# Designing a minibinder for a bacterial CBS domain-containing protein

Target sequence: MLQRTSDLRSPLAARAGAPRSASPPPPSHGADMYKLPTVRQFMDRFVDTVPPDMDVLDAVDYLLAKRVTGVPVVTAPGEMVGILTETDCLKLLAKGADHDMPRGKVSDFMTVEIETIPSKMDIYYAAGIFLHANFRRLPVVDDGKLVGVITRFDILRAISGGLGRG

Starting binder: DDEYDEEDEEELKLIKQLFVKWLKNNPDYYKAFKKWLEKKGIGVDLGDPKDEDEIVEHIVEFFEEQWKKEQ

Predicted complex (target, then binder):
Amino acid sequence: MLQRTSDLRSPLAARAGAPRSASPPPPSHGADMYKLPTVRQFMDRFVDTVPPDMDVLDAVDYLLAKRVTGVPVVTAPGEMVGILTETDCLKLLAKGADHDMPRGKVSDFMTVEIETIPSKMDIYYAAGIFLHANFRRLPVVDDGKLVGVITRFDILRAISGGLGRG
Amino acid sequence: DDEYDEEDEEELKLIKQLFVKWLKNNPDYYKAFKKWLEKKGIGVDLGDPKDEDEIVEHIVEFFEEQWKKEQ
């Protein structure tokens, strides 16, 4: 029985440690001396999402029940179009404290300027992104479609697993 | 919020420490990084623990540059 829906930080990828020390792969590009583990190898593919046309108050209830800081907003074909954040929910609830609760769809209230990374990015550059910009987790998006989520803890595990190269 | 900040700082510190340790334990990447530093004219003492934050900053730049070349 899976429990990932109650905690998006679930370590379902905990067993996806870095491989044993590996020789560089055969060259496939000009100066390809190094093949590094990728975000795909460590990301969580099971990501709770909400559709953009969902009633926003239902989505707030969903996000609060999941106790997460944000939930990706994804269309039926899989396109990531935003994130409904805890801050978005607080702004909406604050308006409801003074007036009738706002009505609308997730897409009316979500954050649309989102940072994402592609699944083929190496984990060491991804680590740099986490170090530079203080992200706790990032959606993994290939060609506009959500394919997973990678956390700072996933990065930590990936680097730690790489220390076994000896 | 404060709760997250404390956990964030510890995770970032660990990532930095393990990143440097990983690099030093991987001779191919360590040699490539040293060559990159030389090419950039950057003079840091990779063995000086007082320079860890500066070293990590350059490691990040090194991997960022490699990623951008592959795009």

Every structure and outcome here reflects a computer's prediction of the interface, not a laboratory measurement.

## Helices 1 and 3

Problem: The binder's Glu11 forms a salt bridge with the target's Arg152. Is predicted binding impaired by Glu11 to Met?

Solution: No, it's preserved. Met11 lies against Arg152 and the target's Phe153, perhaps replacing charge pairing with nonpolar contact. The starting design remains the current lead.

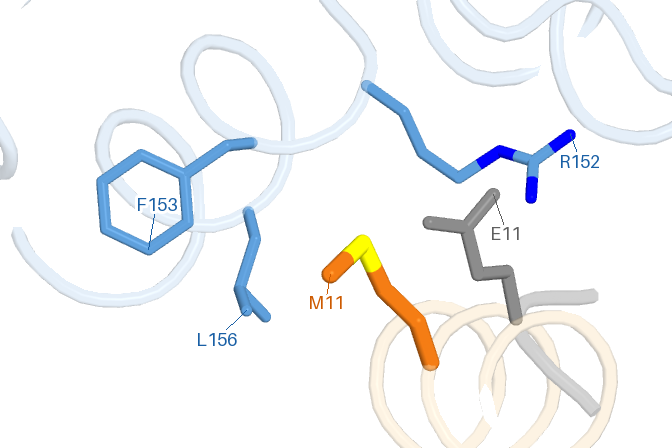
Glu11 to Met near target Arg152 and Phe153, with the old side chain gray, the new one orange and target residues blue. In every panel, a dashed line is a polar contact in that particular model; some don't hold up in repeat predictions, and the text doesn't count them.

Problem: The binder's Asp1 has no lasting target contact, while Leu12 meets the target's Leu131 and Arg152. Do Asp1 to Tyr and Leu12 to Trp enhance predicted binding?

Solution: No, they reduce it sharply, and the binder cannot be placed reliably. Tryptophan may be too bulky here, though neither change is tested alone.

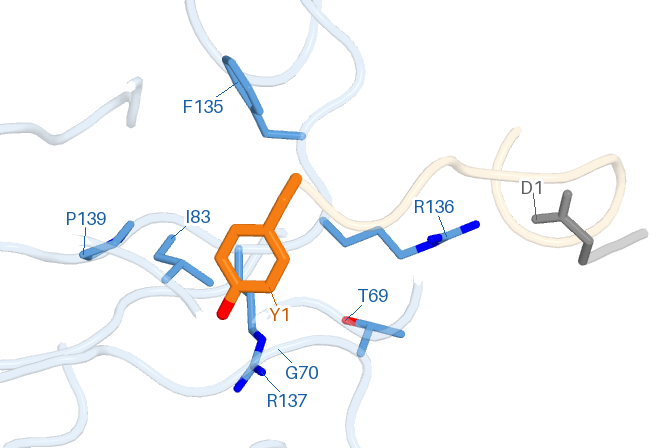
Asp1 to Tyr, overlaid on the earlier pose, near target Phe135 and Arg136.

Problem: Binder Trp22 contacts target Leu36, Tyr124 and Gly162, hydrogen bonding to Tyr124. Binder Trp67 covers target Pro118, Lys120, Met121 and Tyr125. Does predicted binding survive Trp22 to Ile and Trp67 to Tyr intact?

Solution: No, it weakens. Ile22 meets Tyr124 and target Leu163 without the hydrogen bond, and Tyr67 keeps only Met121 and Tyr125. Reduced coverage at either site could be responsible.

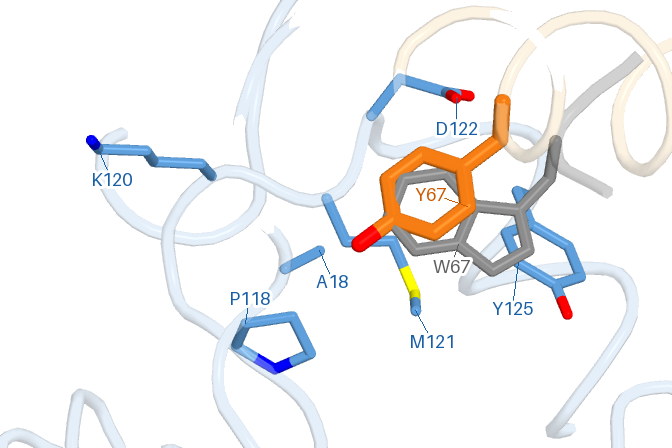
Trp67 to Tyr near target Pro118, Met121 and Tyr125.

Problem: Binder Phe63 rests against target Leu36, Tyr124 and Tyr125, while Glu70 has no regular partner. Is predicted binding impaired by Phe63 to Arg and Glu70 to Met?

Solution: Yes, impaired. Arg63 trades Leu36 for a salt bridge with target Asp122, and Met70 grazes target Pro26. The binder shifts, suggesting that the new charge pair comes at the expense of the overall fit.

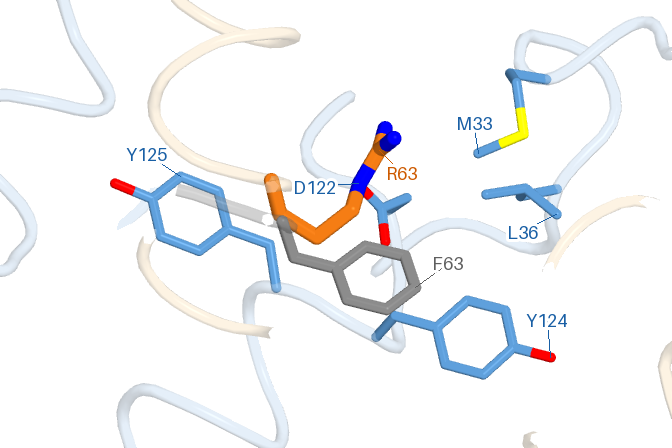
Phe63 to Arg near target Asp122, Tyr124 and Tyr125, with the old binder overlaid on the new pose.

Problem: Binder Phe19 touches target Tyr124 and Ala127, and Trp67 covers the target patch around Met121. Do Phe19 to Glu and Trp67 to Met enhance predicted binding?

Solution: No, they greatly reduce it, leaving no dependable pose. Burying a charge or losing the broad ring could each be costly.

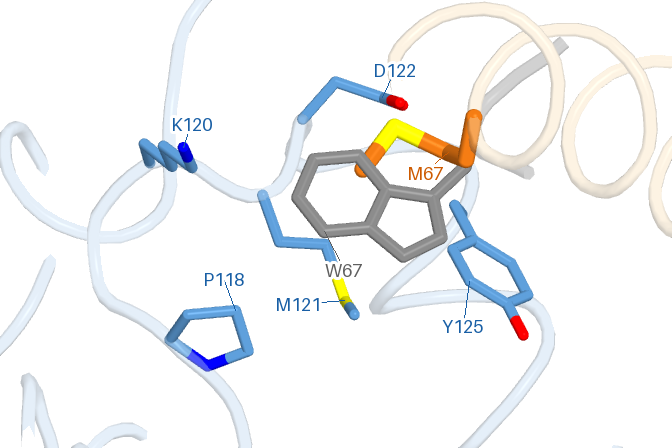
Trp67 to Met, overlaid on the earlier pose, near target Met121 and Tyr125.

Problem: Binder Asp8 forms salt bridges with target Arg136 and Arg152, and Glu64 leans on target Tyr125. Does predicted binding survive Asp8 to Ser and Glu64 to Asp intact?

Solution: No, it weakens severely, and the placement becomes uncertain. Serine cannot form salt bridges and aspartate has less reach than glutamate, but their effects cannot be separated.

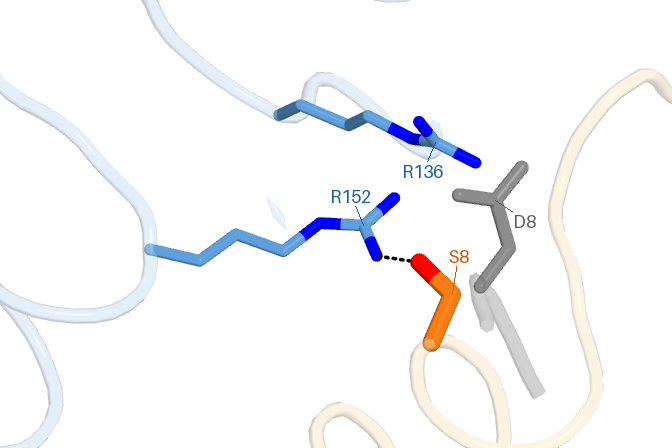
Asp8 to Ser near target Arg136 and Arg152.

## Helix 2 and the surrounding contacts

Problem: Binder Tyr29 lies against target Tyr34 and Leu36. Is predicted binding impaired by Tyr29 to Glu?

Solution: Yes, heavily, and no trustworthy pose emerges. A charged carboxylate is probably a poor substitute for a ring against these largely nonpolar side chains.

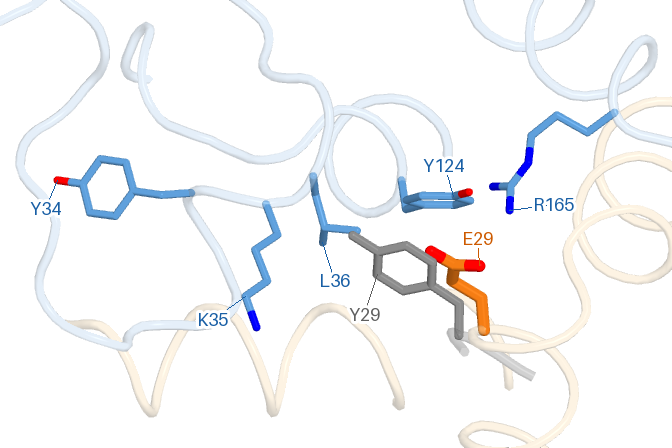
Tyr29 to Glu near target Tyr34 and Leu36.

Problem: Binder Lys21 touches target Leu163, and Tyr29 touches target Tyr34 and Leu36. Do Lys21 to Met and Tyr29 to Phe enhance predicted binding?

Solution: No, they reduce it. Met21 keeps Leu163, but Phe29 holds only Tyr34. The tyrosine hydroxyl may help position the ring, although the methionine could also contribute.

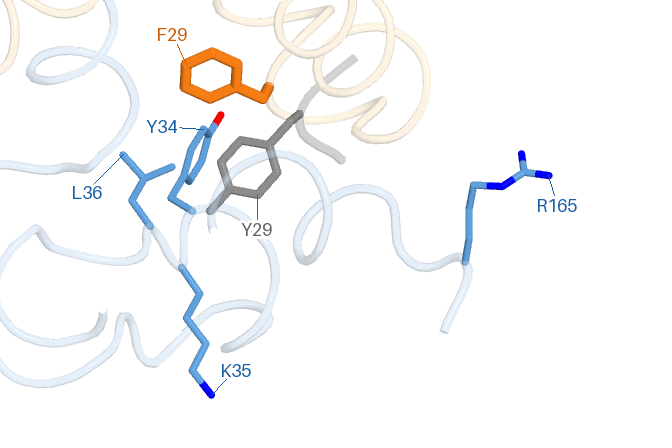
Tyr29 to Phe near target Tyr34 and Leu36.

Problem: Binder Lys21 meets target Leu163, and Phe63 sits among target Leu36, Tyr124 and Tyr125. Does predicted binding survive Lys21 to Ile and Phe63 to Tyr intact?

Solution: No, it weakens drastically, with no reliable placement. An added hydroxyl may fit poorly in this nonpolar site, but the isoleucine cannot be ruled out.

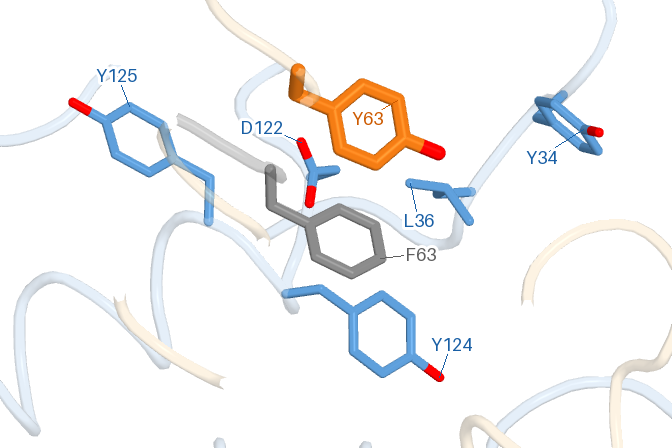
Phe63 to Tyr, overlaid on the earlier pose, near target Leu36, Tyr124 and Tyr125.

Problem: Binder Phe19 contacts target Tyr124 and Ala127. Is predicted binding impaired by Phe19 to Lys?

Solution: Yes, severely, and the pose is uncertain. Together with the earlier glutamate candidate, this suggests that the hydrophobic surface here rejects either charge.

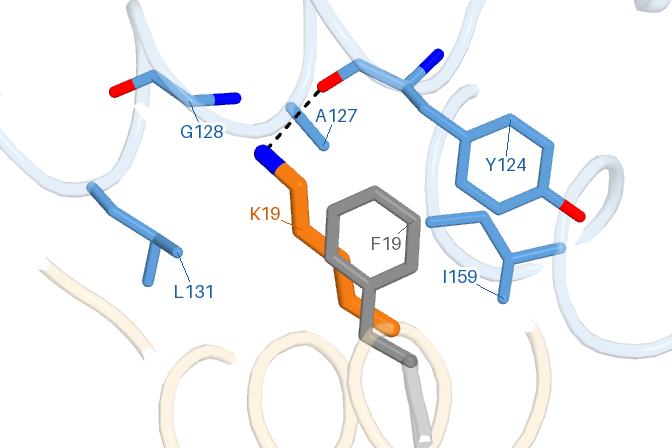
Phe19 to Lys near target Tyr124, Ala127 and Leu131.

Problem: Binder Asp8 pairs with target Arg136 and Arg152. Does the Asp8 to Tyr variant enhance predicted binding?

Solution: No, it reduces it, and the binder's position is in doubt. Tyrosine removes the complementary charge and may also crowd the arginines.

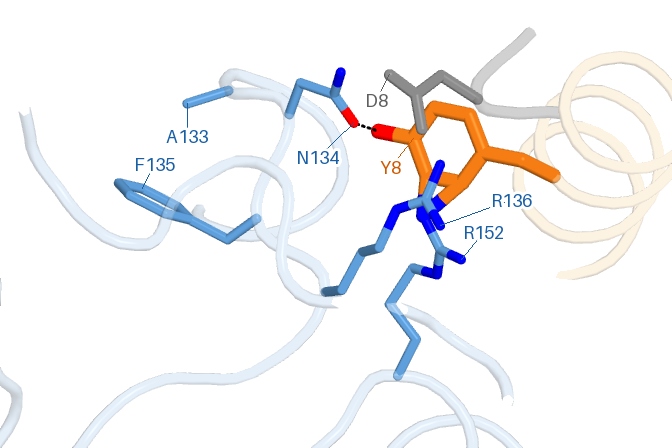
Asp8 to Tyr near target Arg136 and Arg152.

Problem: Binder Asp28 makes no consistent target contact. Does predicted binding survive Asp28 to Val intact?

Solution: Yes, and it improves. Val28 only brushes target Asp32, so packing explains little, but removing a negative charge near that aspartate may ease repulsion. This candidate becomes the current lead.

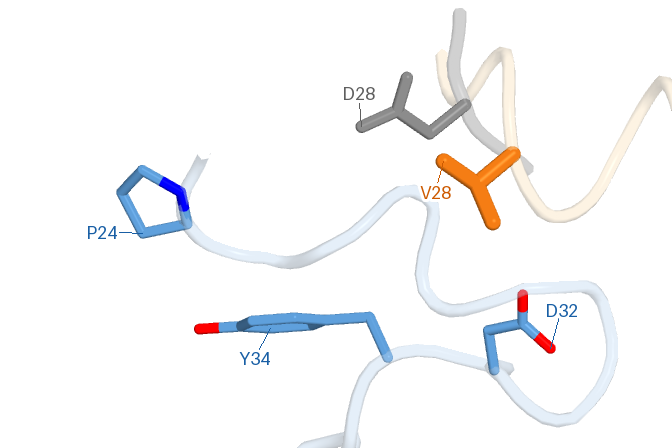
Asp28 to Val near target Asp32 and Tyr34.

## The surface around the target's Tyr124 and Gly128

Problem: Binder Asp1 has no stable partner, and Phe19 rests on target Tyr124 and Ala127. Is predicted binding impaired by Asp1 to Arg and Phe19 to Leu?

Solution: Not at all; it's enhanced. Arg1 still has no partner, while Leu19 keeps both contacts and adds target Ile159, which binder Leu18 now meets too. Leucine may fit this hydrophobic surface better, though its effect is not isolated. Both changes join the current lead.

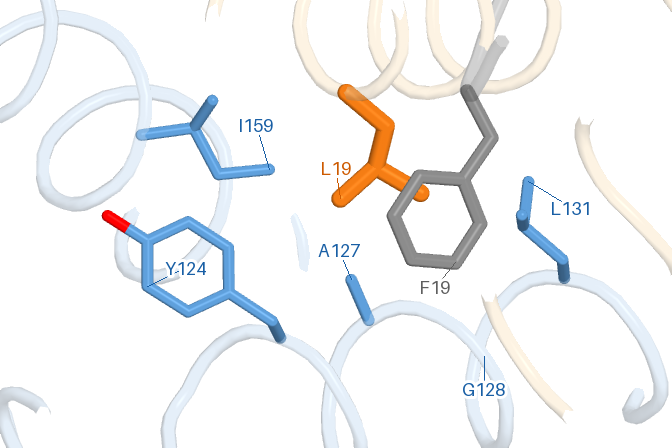
Phe19 to Leu near target Tyr124, Ala127 and Ile159.

Problem: Binder Trp22 now touches target Leu36, Tyr124, Gly162 and Leu163. It hydrogen bonds to Tyr124, as binder Glu64 does to target Tyr125. Do Trp22 to Met and Glu64 to Lys enhance predicted binding?

Solution: Yes, they enhance it, although both hydrogen bonds disappear. Met22 meets Tyr124 and target Ile159, and Lys64 lies along Tyr125. Binder Tyr29 gains target Tyr124 and binder Phe62 gains target Met33. Flexible methionine may allow repacking that branched isoleucine did not, but the lysine could share the credit. Both are carried forward.

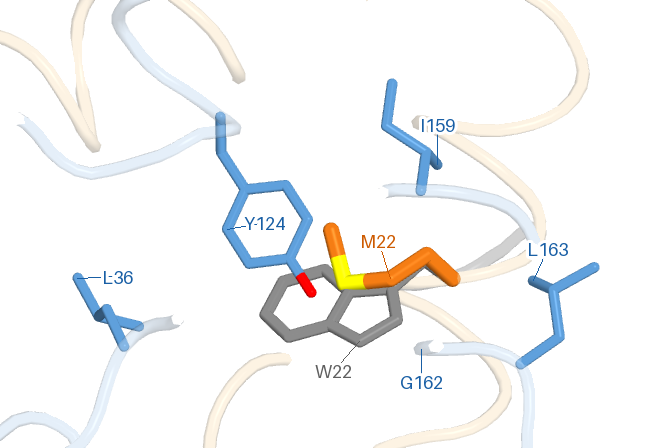
Trp22 to Met near target Tyr124, Ile159 and Leu163.

Problem: Binder Lys35 has no lasting target contact, and Val60 sits against target Gly128. Does predicted binding survive Lys35 to Ser and Val60 to Lys intact?

Solution: No, it weakens. Ser35 stays free and Lys60 still meets Gly128, so the contacts leave the decline unexplained. A long, charged chain may suit this close approach poorly.

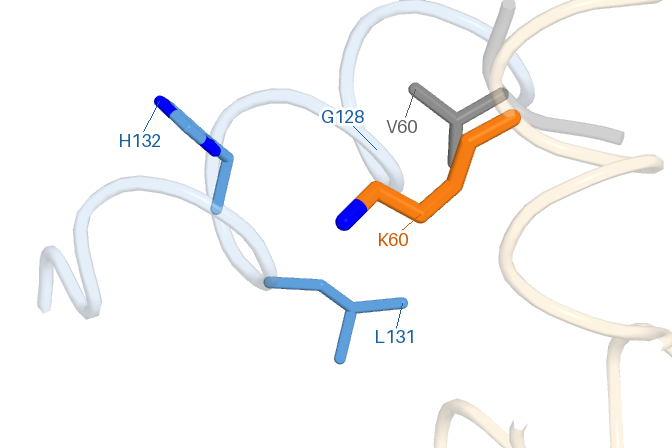
Val60 to Lys near target Gly128, Leu131 and His132.

Problem: Binder Leu19 contacts target Tyr124, Ala127 and Ile159, and Val60 contacts target Gly128. Is predicted binding impaired by Leu19 to Glu and Val60 to Phe?

Solution: Yes, greatly. Glu19 only skims its neighbors, while Phe60 spreads over target Tyr125, Gly128, Ile129 and His132. A charge at 19 again looks unfavorable, though the ring's bulk may also hurt.

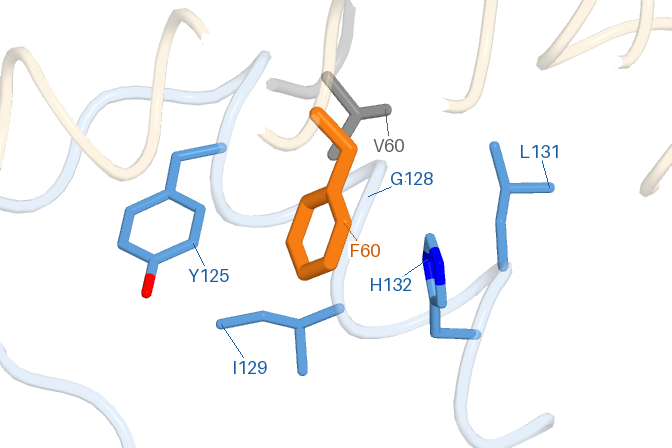
Val60 to Phe near target Tyr125, Gly128, Ile129 and His132.

## Along the target's Arg152 to Leu163 helix

Problem: Binder Asn25 makes faint contact with target Leu163. Does the Asn25 to Leu variant enhance predicted binding?

Solution: No, it is essentially unaltered. Leu25 finds no steady partner, although binder Met22 now reaches Leu163. The position seems peripheral, and the current lead stands.

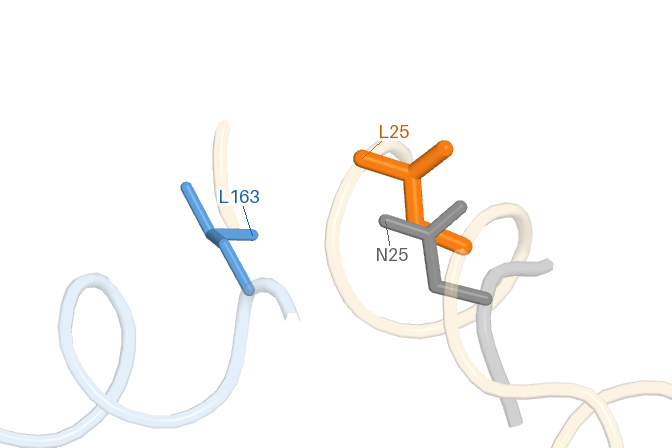
Asn25 to Leu near target Leu163.

Problem: Binder Asp8 bridges target Arg136 and Arg152, and Leu18 touches target Ile159. Does predicted binding survive Asp8 to Ile and Leu18 to Arg intact?

Solution: Yes, about intact, though the changes are not kept. Ile8 lies against Arg152, while Arg18 retains Ile159 and hydrogen bonds to target Ser160. These contacts may offset the lost salt bridges, or this lead may depend on them less.

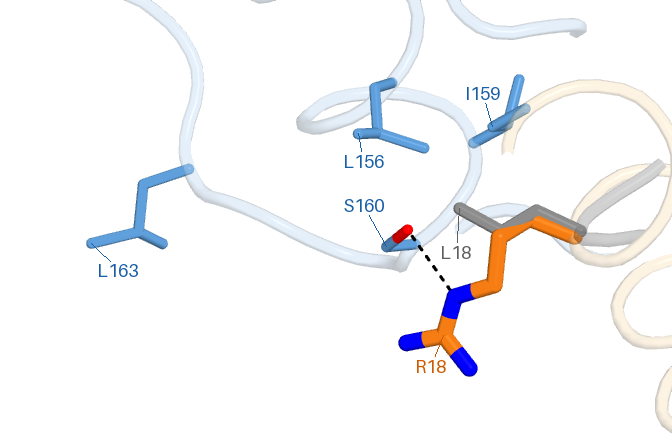
Leu18 to Arg near target Ile159 and Ser160.

Problem: Binder Glu11 pairs with target Arg152, and Phe63 contacts target Leu36, Tyr124 and Tyr125. Is predicted binding impaired by Glu11 to Ser and Phe63 to Tyr?

Solution: Yes, sharply. Ser11 offers Arg152 only a hydrogen bond. Tyr63 keeps the same partners, but binder Tyr29 loses target Tyr124 and binder Phe62 loses target Met33. Both candidates with Tyr63 fare badly, which casts suspicion on the hydroxyl without isolating it.

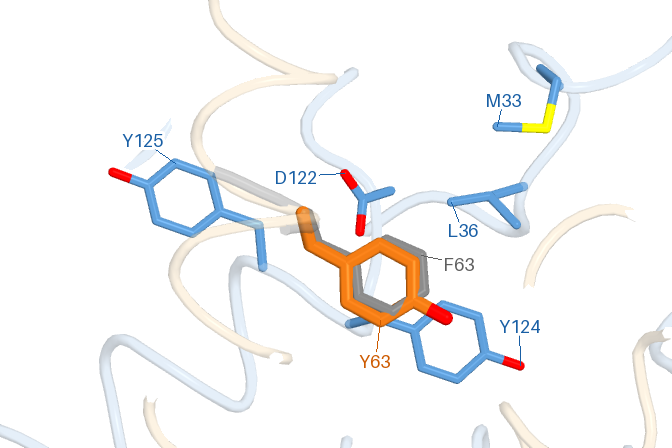
Phe63 to Tyr near target Leu36, Tyr124 and Tyr125.

## What the target wants from a binder

The best design carries Asp1 to Arg, Phe19 to Leu, Trp22 to Met, Asp28 to Val and Glu64 to Lys. It has a confidently modelled interface and is predicted to bind far better than the starting design.

Final binder: RDEYDEEDEEELKLIKQLLVKMLKNNPVYYKAFKKWLEKKGIGVDLGDPKDEDEIVEHIVEFFKEQWKKEQ

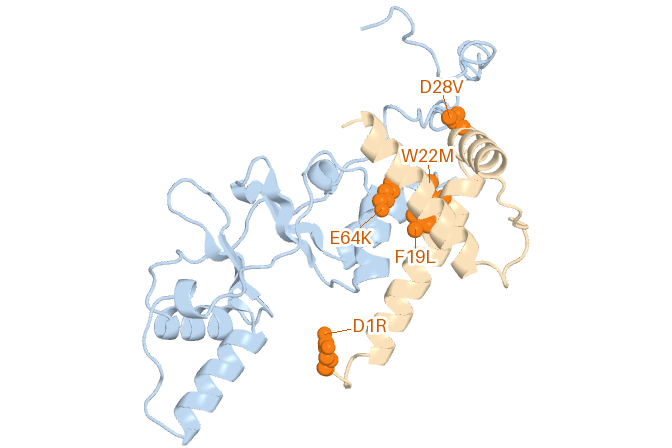
The final complex, with the target pale blue, the binder pale orange and side chains that differ from the start as orange spheres.

The predictions favor a hydrophobic center. Binder Leu12 and Ile15 meet target Leu131, while Leu19 and Met22 cover target Tyr124 and Ile159. Around them, the favored binder residues are Tyr29 and Phe63 against target Leu36 and Tyr124, compact Val60 against target Gly128, and broad Trp67 over target Met121 and Tyr125.

At the edges, binder Asp8 and Glu11 complement the target's arginines, although nonpolar replacements can hold predicted binding level. Valine is preferred to aspartate at binder position 28, near target Asp32.

The clearest things to avoid in the binder are a charge at 19, glutamate at 29 and tyrosine at 8. Paired changes also argue, less directly, against tryptophan at 12, larger residues at 60, polar groups at 63 and smaller residues at 67.